Q: The target is the penicillinase repressor from Planctomycetales: MAKSNSKRPALSPLEHAVMQIVWSDQPLTGEDVRERMDETHGLKTSTVRTLLRRLEAKGYVTHDIEGRTFIYRATVEQTNVAASAVRSIVDKFCSGSVENLLVGLVDDKLISSERLQELAQQIASAEEEQAKHNKPKRTKRS

The starting minibinder is: HMSDEEYKRRAKKEAKKLAEKLGVDDDSEDIILAFGNDPEDAEKIGRMLFKSEEDYQIFLKYMKLFRNN

Co-folded model of the target and the binder:
């Protein structure tokens, strides 16, 4: 009923590897996944098929059928999965403070403080003003 | 000789014990996959799951003993 503590099951390490391929190259077949994993992991077709079934059961991929072949694609955006992972990190290691995480990213020079301010303003404008109005979307006369 | 279903049940049970022992509950699905799969893939899966050499050797020991029984 309340799902504040319930989320889509977490990805296992192998499932993460498969999802990175699916997000990058979807739509694709299970053999396409195996071939791309072969360069890094070298797993057999049966193992990859099992991983795809687990991912589908967890709600991360779905398939269509073309001829006699399953064609896979993700049902969840990579950014949404990344956002959930970041939230977990903030909760576990930053005492729930996104600010503490962001300070750490600036301290490690992964983002400049100036860039962070720019992004914050862009996000706030998009959310509050229904974004489309103030931007080049009026390509006509802008 | 055990039936395939009985062997898989044992593999699942032992894989869960190993996952609990090493504190990798989220990885238990991958460990179960390793125990019930081709030995070649099992070693690759173990290398992905266990960063420390100590844990990897424990994984290999459990897998080898289980498969030899």
């Amino acid at each position: 009923m309340a799902k504040s503590n319930s989320k889509r099951p977490a990805l296992s390490p192998l499932e993460h590897a498969v999802m990175q391929i699916v997000w990058s190259d979807q739509p694709l077949t299970g053999e396409d996944v195996r071939e791309r994993m072969d360069e890094t992991h070298g797993l057999k077709t049966s193992t990859v098929r099992t991983l795809l079934r687990r991912l589908e059961a967890k709600g991360y991929v779905t398939h269509d059928i073309e001829g006699r072949t399953f064609i896979y694609r993700a049902t969840v955006e990579q950014t949404n999965v990344a956002a959930s992972a970041v939230r977990s990190i903030v909760d576990k290691f930053c005492s729930g403070s996104v600010e503490n995480l962001l300070v750490g990213l600036v301290d490690d020079k992964l983002i400049s403080s100036e860039r962070l301010q720019e992004l914050a303003q862009q996000i706030a404008s998009a959310e509050e003003e229904q974004a489309k109005h103030n931007k080049p979307k009026r390509t006509k006369r802008s | 000789h055990m039936s395939d279903e009985e062997y898989k049940r044992r593999a699942k049970k032992e894989a869960k014990k190993l996952a609990e022992k090493l504190g990798v509950d989220d990885d238990s699905e991958d460990i179960i996959l390793a125990f019930g799969n081709d030995p070649e893939d099992a070693e690759k899966i173990g290398r992905m799951l266990f960063k420390s050499e100590e844990d990897y050797q424990i994984f290999l020991k459990y897998m080898k003993l289980f498969r030899n029984n």

A: Every structure and binding outcome here comes from computational prediction, not from measurement.

Q: The first step puts serine in place of the binder's Asn37, a loop residue that hydrogen-bonds to target Thr47. Does that undermine what the starting design does well?

A: No, it is predicted to build on it, and this variant becomes the current lead. Ser37 only grazes target Thr47. Binder Glu40 gains a salt bridge to target Lys44, while binder Leu49 leaves target Pro13. The new charge pair may outweigh the losses.

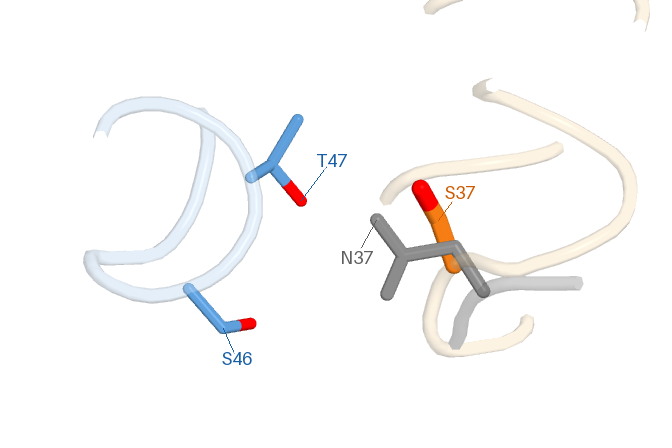
Serine (orange) in place of Asn37 (gray), with target Ser46 and Thr47 in blue. Only one of the repeated predictions is pictured each time, with dashes for its possible hydrogen bonds; only those that persist from model to model count as bonds in the text.

Q: Next is glutamate in place of Ile32, which sits in the binder's second helix without a lasting target contact. Compared with the current lead, has binding improved?

A: Yes, predicted binding has improved, and the substitution is kept. Glu32 forms a salt bridge with target Arg54, which probably puts an idle position to work.

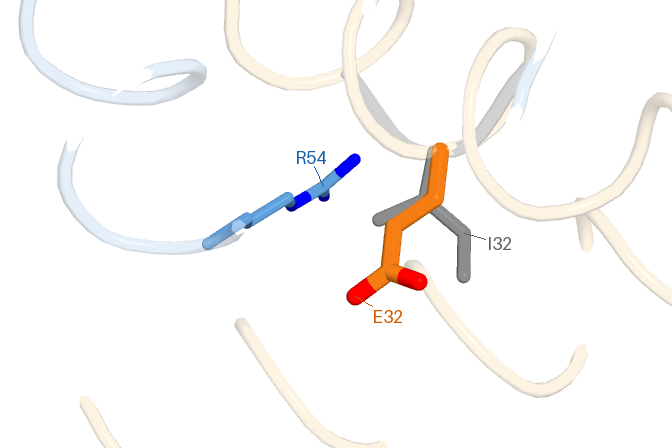
Glutamate in place of Ile32, with target Arg54.

Q: Binder Glu29, in that helix, lies near the like charge of target Glu15, but has a backbone hydrogen bond with target Arg54 and a salt bridge with target Lys58. Does tryptophan in its place improve binding, or is it a liability?

A: It is a large liability in the prediction. Trp29 rests against target Arg54 but makes neither polar link. Those links apparently matter more than relief from the nearby negative charge.

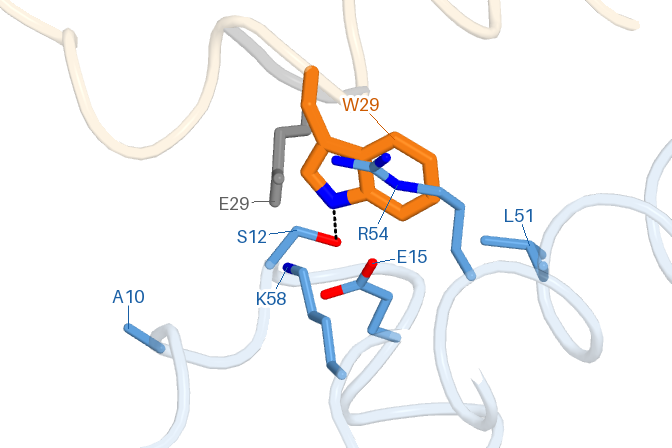
Tryptophan in place of Glu29, with target Glu15, Arg54 and Lys58.

Q: In the binder's third helix, Ile45 and Met48 both lie against target Leu14. What do tyrosine in place of Ile45 and tryptophan in place of Met48 do to affinity?

A: Together they sharply lower predicted affinity. The binder cannot be placed reliably, so no contacts explain the result. Two bulky rings may crowd the patch, but neither can be blamed individually.

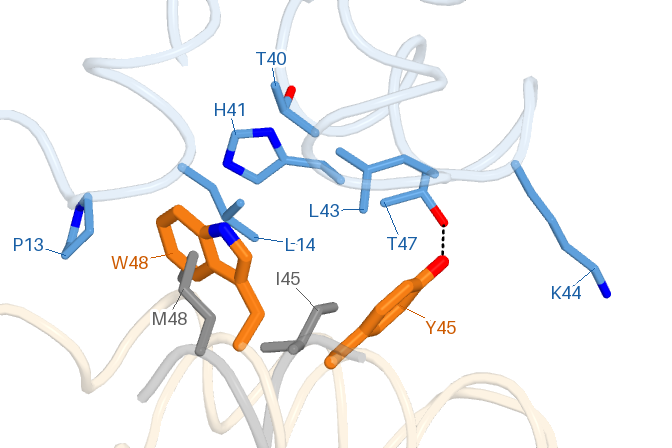
Tyrosine and tryptophan in place of Ile45 and Met48, with target Leu14, His41 and Leu43.

Q: Binder Leu33, in the second helix, nestles against target Thr47, Thr50 and Leu51. Binder Asp41, in the third, touches target Leu43 and Lys44, hydrogen-bonding to that lysine's backbone and to target Thr47. Do glutamine in place of Leu33 and glutamate in place of Asp41 leave binding better or worse?

A: Far worse, by prediction. No trustworthy bound arrangement emerges, and this step alone cannot separate the two substitutions.

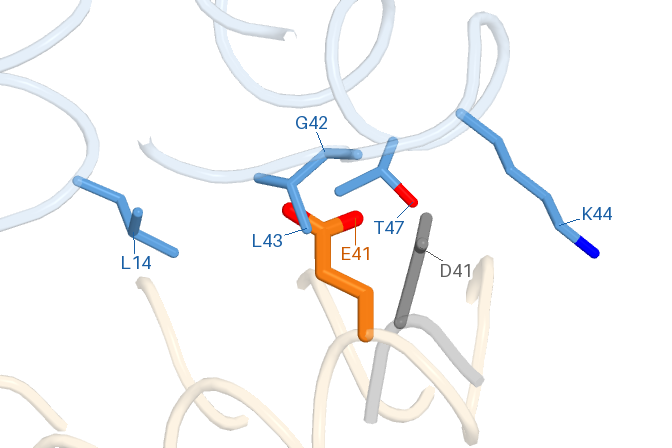
Glutamate in place of Asp41, overlaid on the earlier design's pose, with target Leu43, Lys44 and Thr47.

Q: Binder Asp27, in the second helix, just brushes target Pro13. Does asparagine in its place undermine the current lead?

A: No, it is predicted to keep pace, and the lead stays unchanged. Asn27 brushes the same proline, suggesting that the charge here matters little.

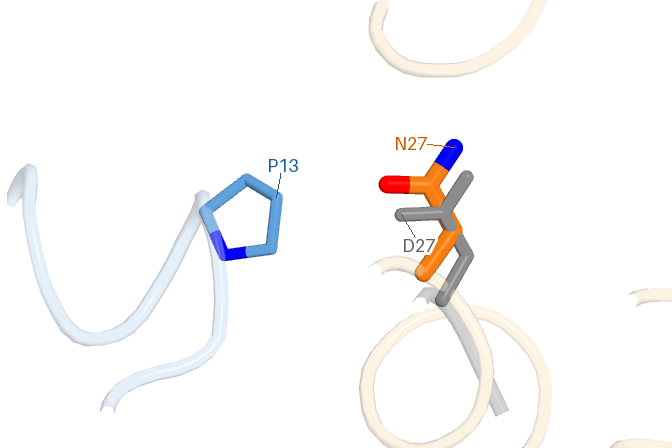
Asparagine in place of Asp27, with target Pro13.

Q: Back in the binder's loop, Ser37 scarcely reaches target Thr47. With alanine in its place, has binding improved over the current lead?

A: No, computed binding is on a par, so serine stays. Ala37 makes equally faint contact, which suggests that the serine hydroxyl is dispensable.

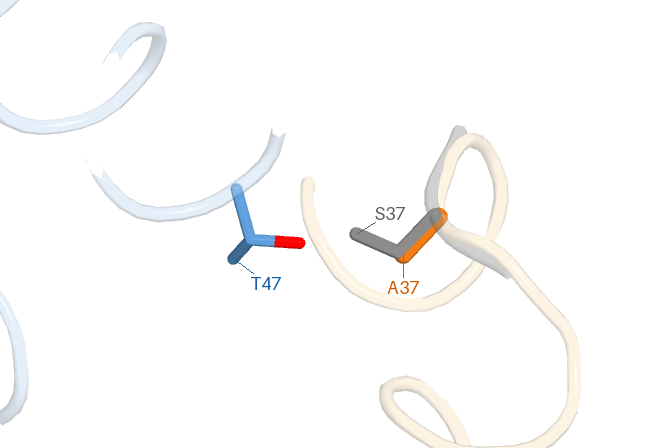
Alanine in place of Ser37, with target Thr47.

Q: Binder Asp30, in the second helix, hydrogen-bonds to target Ser12 and the backbone of target Leu14, and also leans on that leucine. Is asparagine in its place an improvement or a liability?

A: It is a severe predicted liability. Asn30 keeps only the bond to target Ser12. A carboxylate is well suited to accepting a backbone hydrogen bond near the start of a helix, and the neutral amide seems a poor substitute despite its similar size.

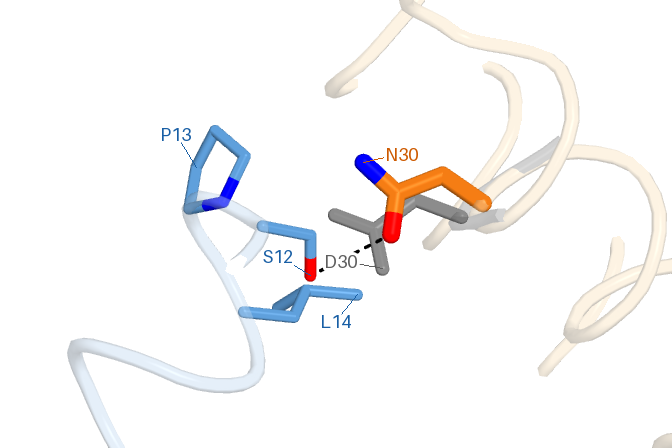
Asparagine in place of Asp30, with target Ser12, Pro13 and Leu14.

Q: Now take glutamate in place of Asp26 together with asparagine in place of Asp27. Both aspartates, in the binder's second helix, skim target Pro13. What happens to affinity?

A: Predicted affinity rises, and both substitutions join the current lead. Glu26 lightly touches target Ser12 and Pro13, and Asn27 still skims the proline. Since Asn27 alone is neutral, Glu26 or the combination likely accounts for the gain, though such faint contacts do not explain it.

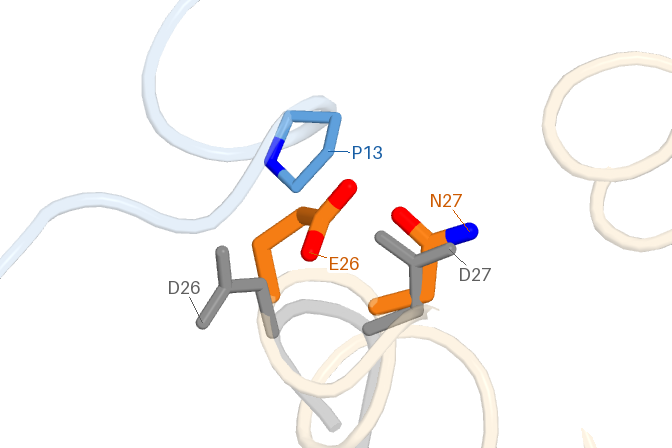
Glutamate and asparagine in place of Asp26 and Asp27, with target Pro13.

Q: Binder Glu32 pairs with target Arg54, and binder Ile45 sits against target Leu14 and Leu43. Is binding better or worse with tryptophan in place of Glu32 and tyrosine in place of Ile45?

A: Much worse, as modelled. Trp32 finds no stable partner, and Tyr45 trades target Leu14 for packing and a hydrogen bond with target Thr47. Nearby contacts shift too, with binder Glu40 losing its salt bridge while binder Asp30 and Asp41 each gain one. Either the lost acid or the altered hydrophobic packing could be responsible.

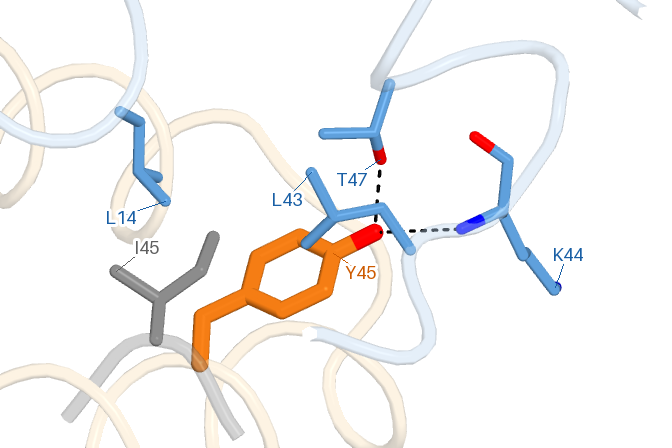
Tyrosine in place of Ile45, with target Leu14, Leu43 and Thr47.

Q: What about glutamine in place of the binder's Leu33 on its own, where leucine meets target Thr47, Thr50 and Leu51? Does it undermine the current lead?

A: No, it keeps pace in the prediction, though it is not adopted. Gln33 still meets target Thr50 and Leu51, and hydrogen-bonds to the target's Thr47 backbone and Arg54. That arginine swaps its salt bridge from binder Glu32 to Asp30. This tolerance points to Glu41, alone or in combination, as the trouble in the earlier pair, although the lead has since changed.

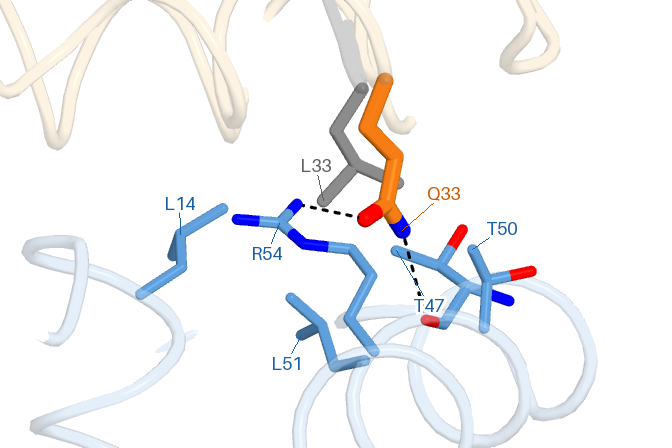
Glutamine in place of Leu33, with target Thr47, Thr50, Leu51 and Arg54.

Q: Binder Met48 rests on target Leu14. With histidine in its place, has binding improved relative to the current lead?

A: No, expected binding is about level, and methionine remains. His48 instead touches and hydrogen-bonds to target His41, so one contact plausibly pays for the other.

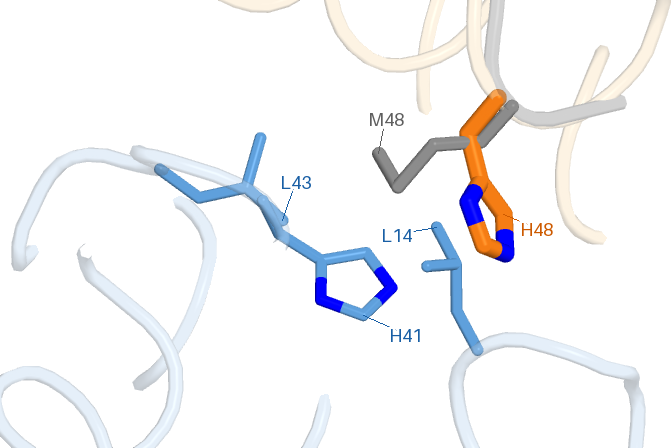
Histidine in place of Met48, with target Leu14, His41 and Leu43.

Q: Does histidine in place of Glu29, the binder residue linked to target Arg54 and Lys58, improve binding, or is it a liability?

A: It is predicted to be a liability. His29 retains the backbone hydrogen bond with target Arg54, but offers target Lys58 a hydrogen bond instead of a salt bridge. Keeping some polar contact may be why it costs less than tryptophan.

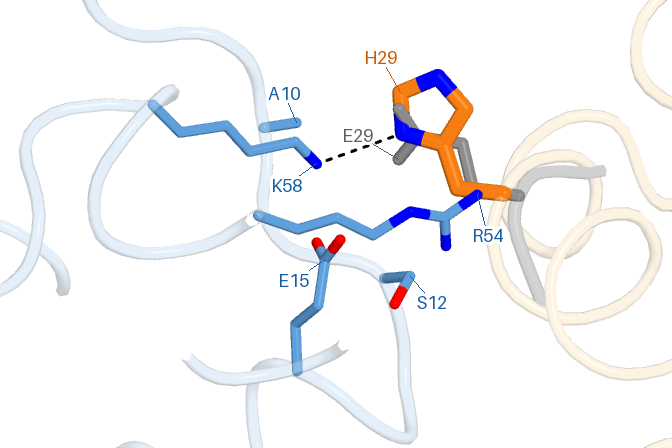
Histidine in place of Glu29, with target Glu15, Arg54 and Lys58.

Q: Tell me what aspartate in place of the binder's Leu33, against target Thr47, Thr50 and Leu51, does to affinity.

A: It lowers computed affinity greatly. Asp33 abandons that patch and, along with binder Asp30, pairs with target Arg54, while binder Glu32 and Glu40 lose their salt bridges. A short, charged side chain probably cannot cover the surface as leucine or glutamine can.

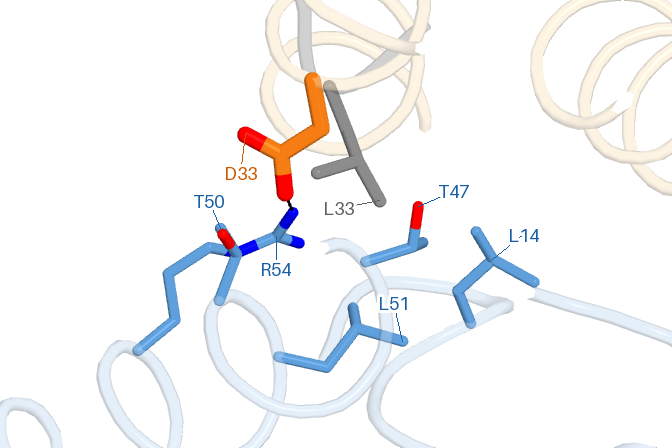
Aspartate in place of Leu33, with target Thr47, Thr50, Leu51 and Arg54.

Q: Binder Glu32 has its salt bridge to target Arg54. Does arginine in its place leave binding better or worse than the current lead?

A: Worse, according to the prediction. Arg32 holds no persistent target contact and brings a positive charge near another. Binder Glu29 and Asp30 pair with target Arg54 instead, but apparently do not make up the difference.

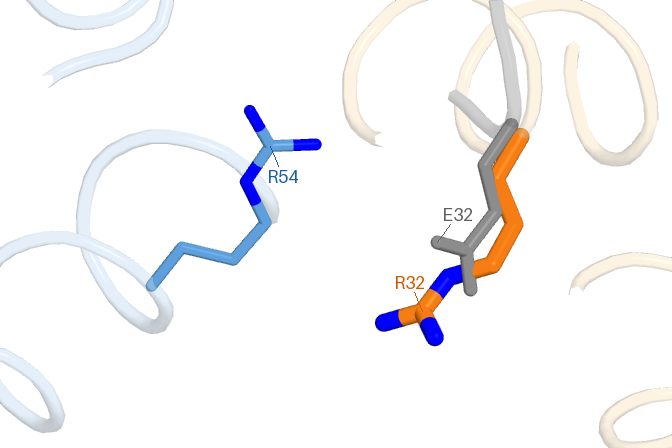
Arginine in place of Glu32, with target Arg54.

Q: Does phenylalanine in place of the binder's Leu33 undermine what leucine achieves against target Thr47, Thr50 and Leu51?

A: Yes, modelled binding weakens. Phe33 keeps those neighbours and adds target Leu14, but binder Glu32 and Glu40 lose their salt bridges, and binder Glu29 exchanges its backbone bond with target Arg54 for a salt bridge. The larger ring may nudge the surrounding polar contacts out of position.

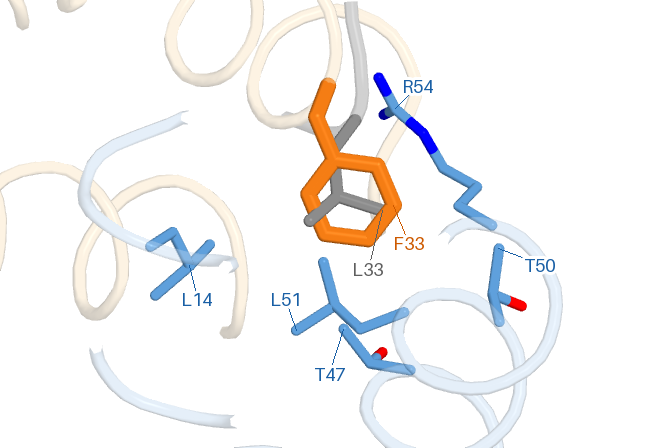
Phenylalanine in place of Leu33, with target Leu14, Thr47, Thr50 and Leu51.

Q: Binder Asp30 hydrogen-bonds to target Ser12 and Leu14, while Asp38, in the binder's loop, touches and forms a salt bridge with target Lys44. With leucine in place of Asp30 and glutamate in place of Asp38, has binding improved?

A: No, predicted binding has declined steeply. Leu30 lies against target Ser12, Pro13 and Leu14 without hydrogen bonds. Glu38 keeps the salt bridge but not the packing, and binder Glu32 parts from target Arg54. The earlier asparagine result makes losing Asp30 the likelier cause, though Glu38 is never tested alone.

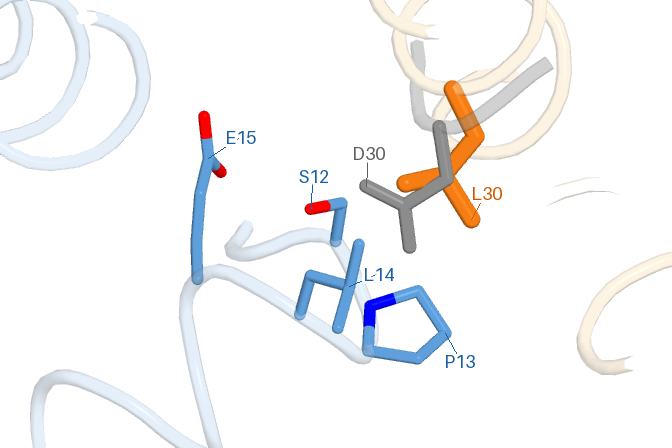
Leucine in place of Asp30, with target Ser12, Pro13 and Leu14.

Q: Which design ranks best overall?

A: The one carrying Glu26, Asn27, Glu32 and Ser37, which is predicted to bind far better than the start and has a confidently modelled interface. Its sequence is: HMSDEEYKRRAKKEAKKLAEKLGVDENSEDIELAFGSDPEDAEKIGRMLFKSEEDYQIFLKYMKLFRNN

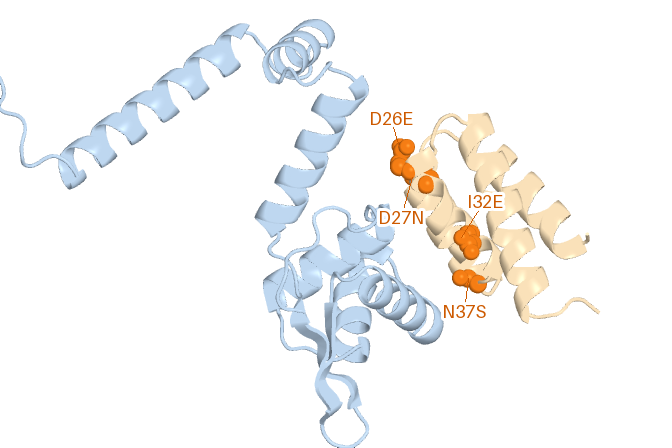
The final complex, with the target pale blue, the binder pale orange and side chains that differ from the start as orange spheres.

Q: What does this target want from a binder?

A: The predictions favor acidic side chains around a compact hydrophobic centre. On the binder's second helix, they favor Asp30 for target Ser12 and the Leu14 backbone, Glu29 for target Lys58, and Glu32 for target Arg54. Binder Asp38, Glu40 and Asp41 gather around target Lys44, though their individual contributions are not isolated. In the centre, binder Leu33 covers target Thr47, Thr50 and Leu51, while binder Ile45 and Met48 cover target Leu14.

Within the binder, the predictions also favor a small residue at 37 and the Glu26 and Asn27 pair, and they tolerate glutamine at 33 or histidine at 48. They disfavor removing the acids at 29 and 30, reversing the charge at 32, and putting aspartate or phenylalanine at 33. Tyrosine at 45, tryptophan at 32 or 48, and glutamate at 41 also look risky, though that evidence comes only from paired substitutions.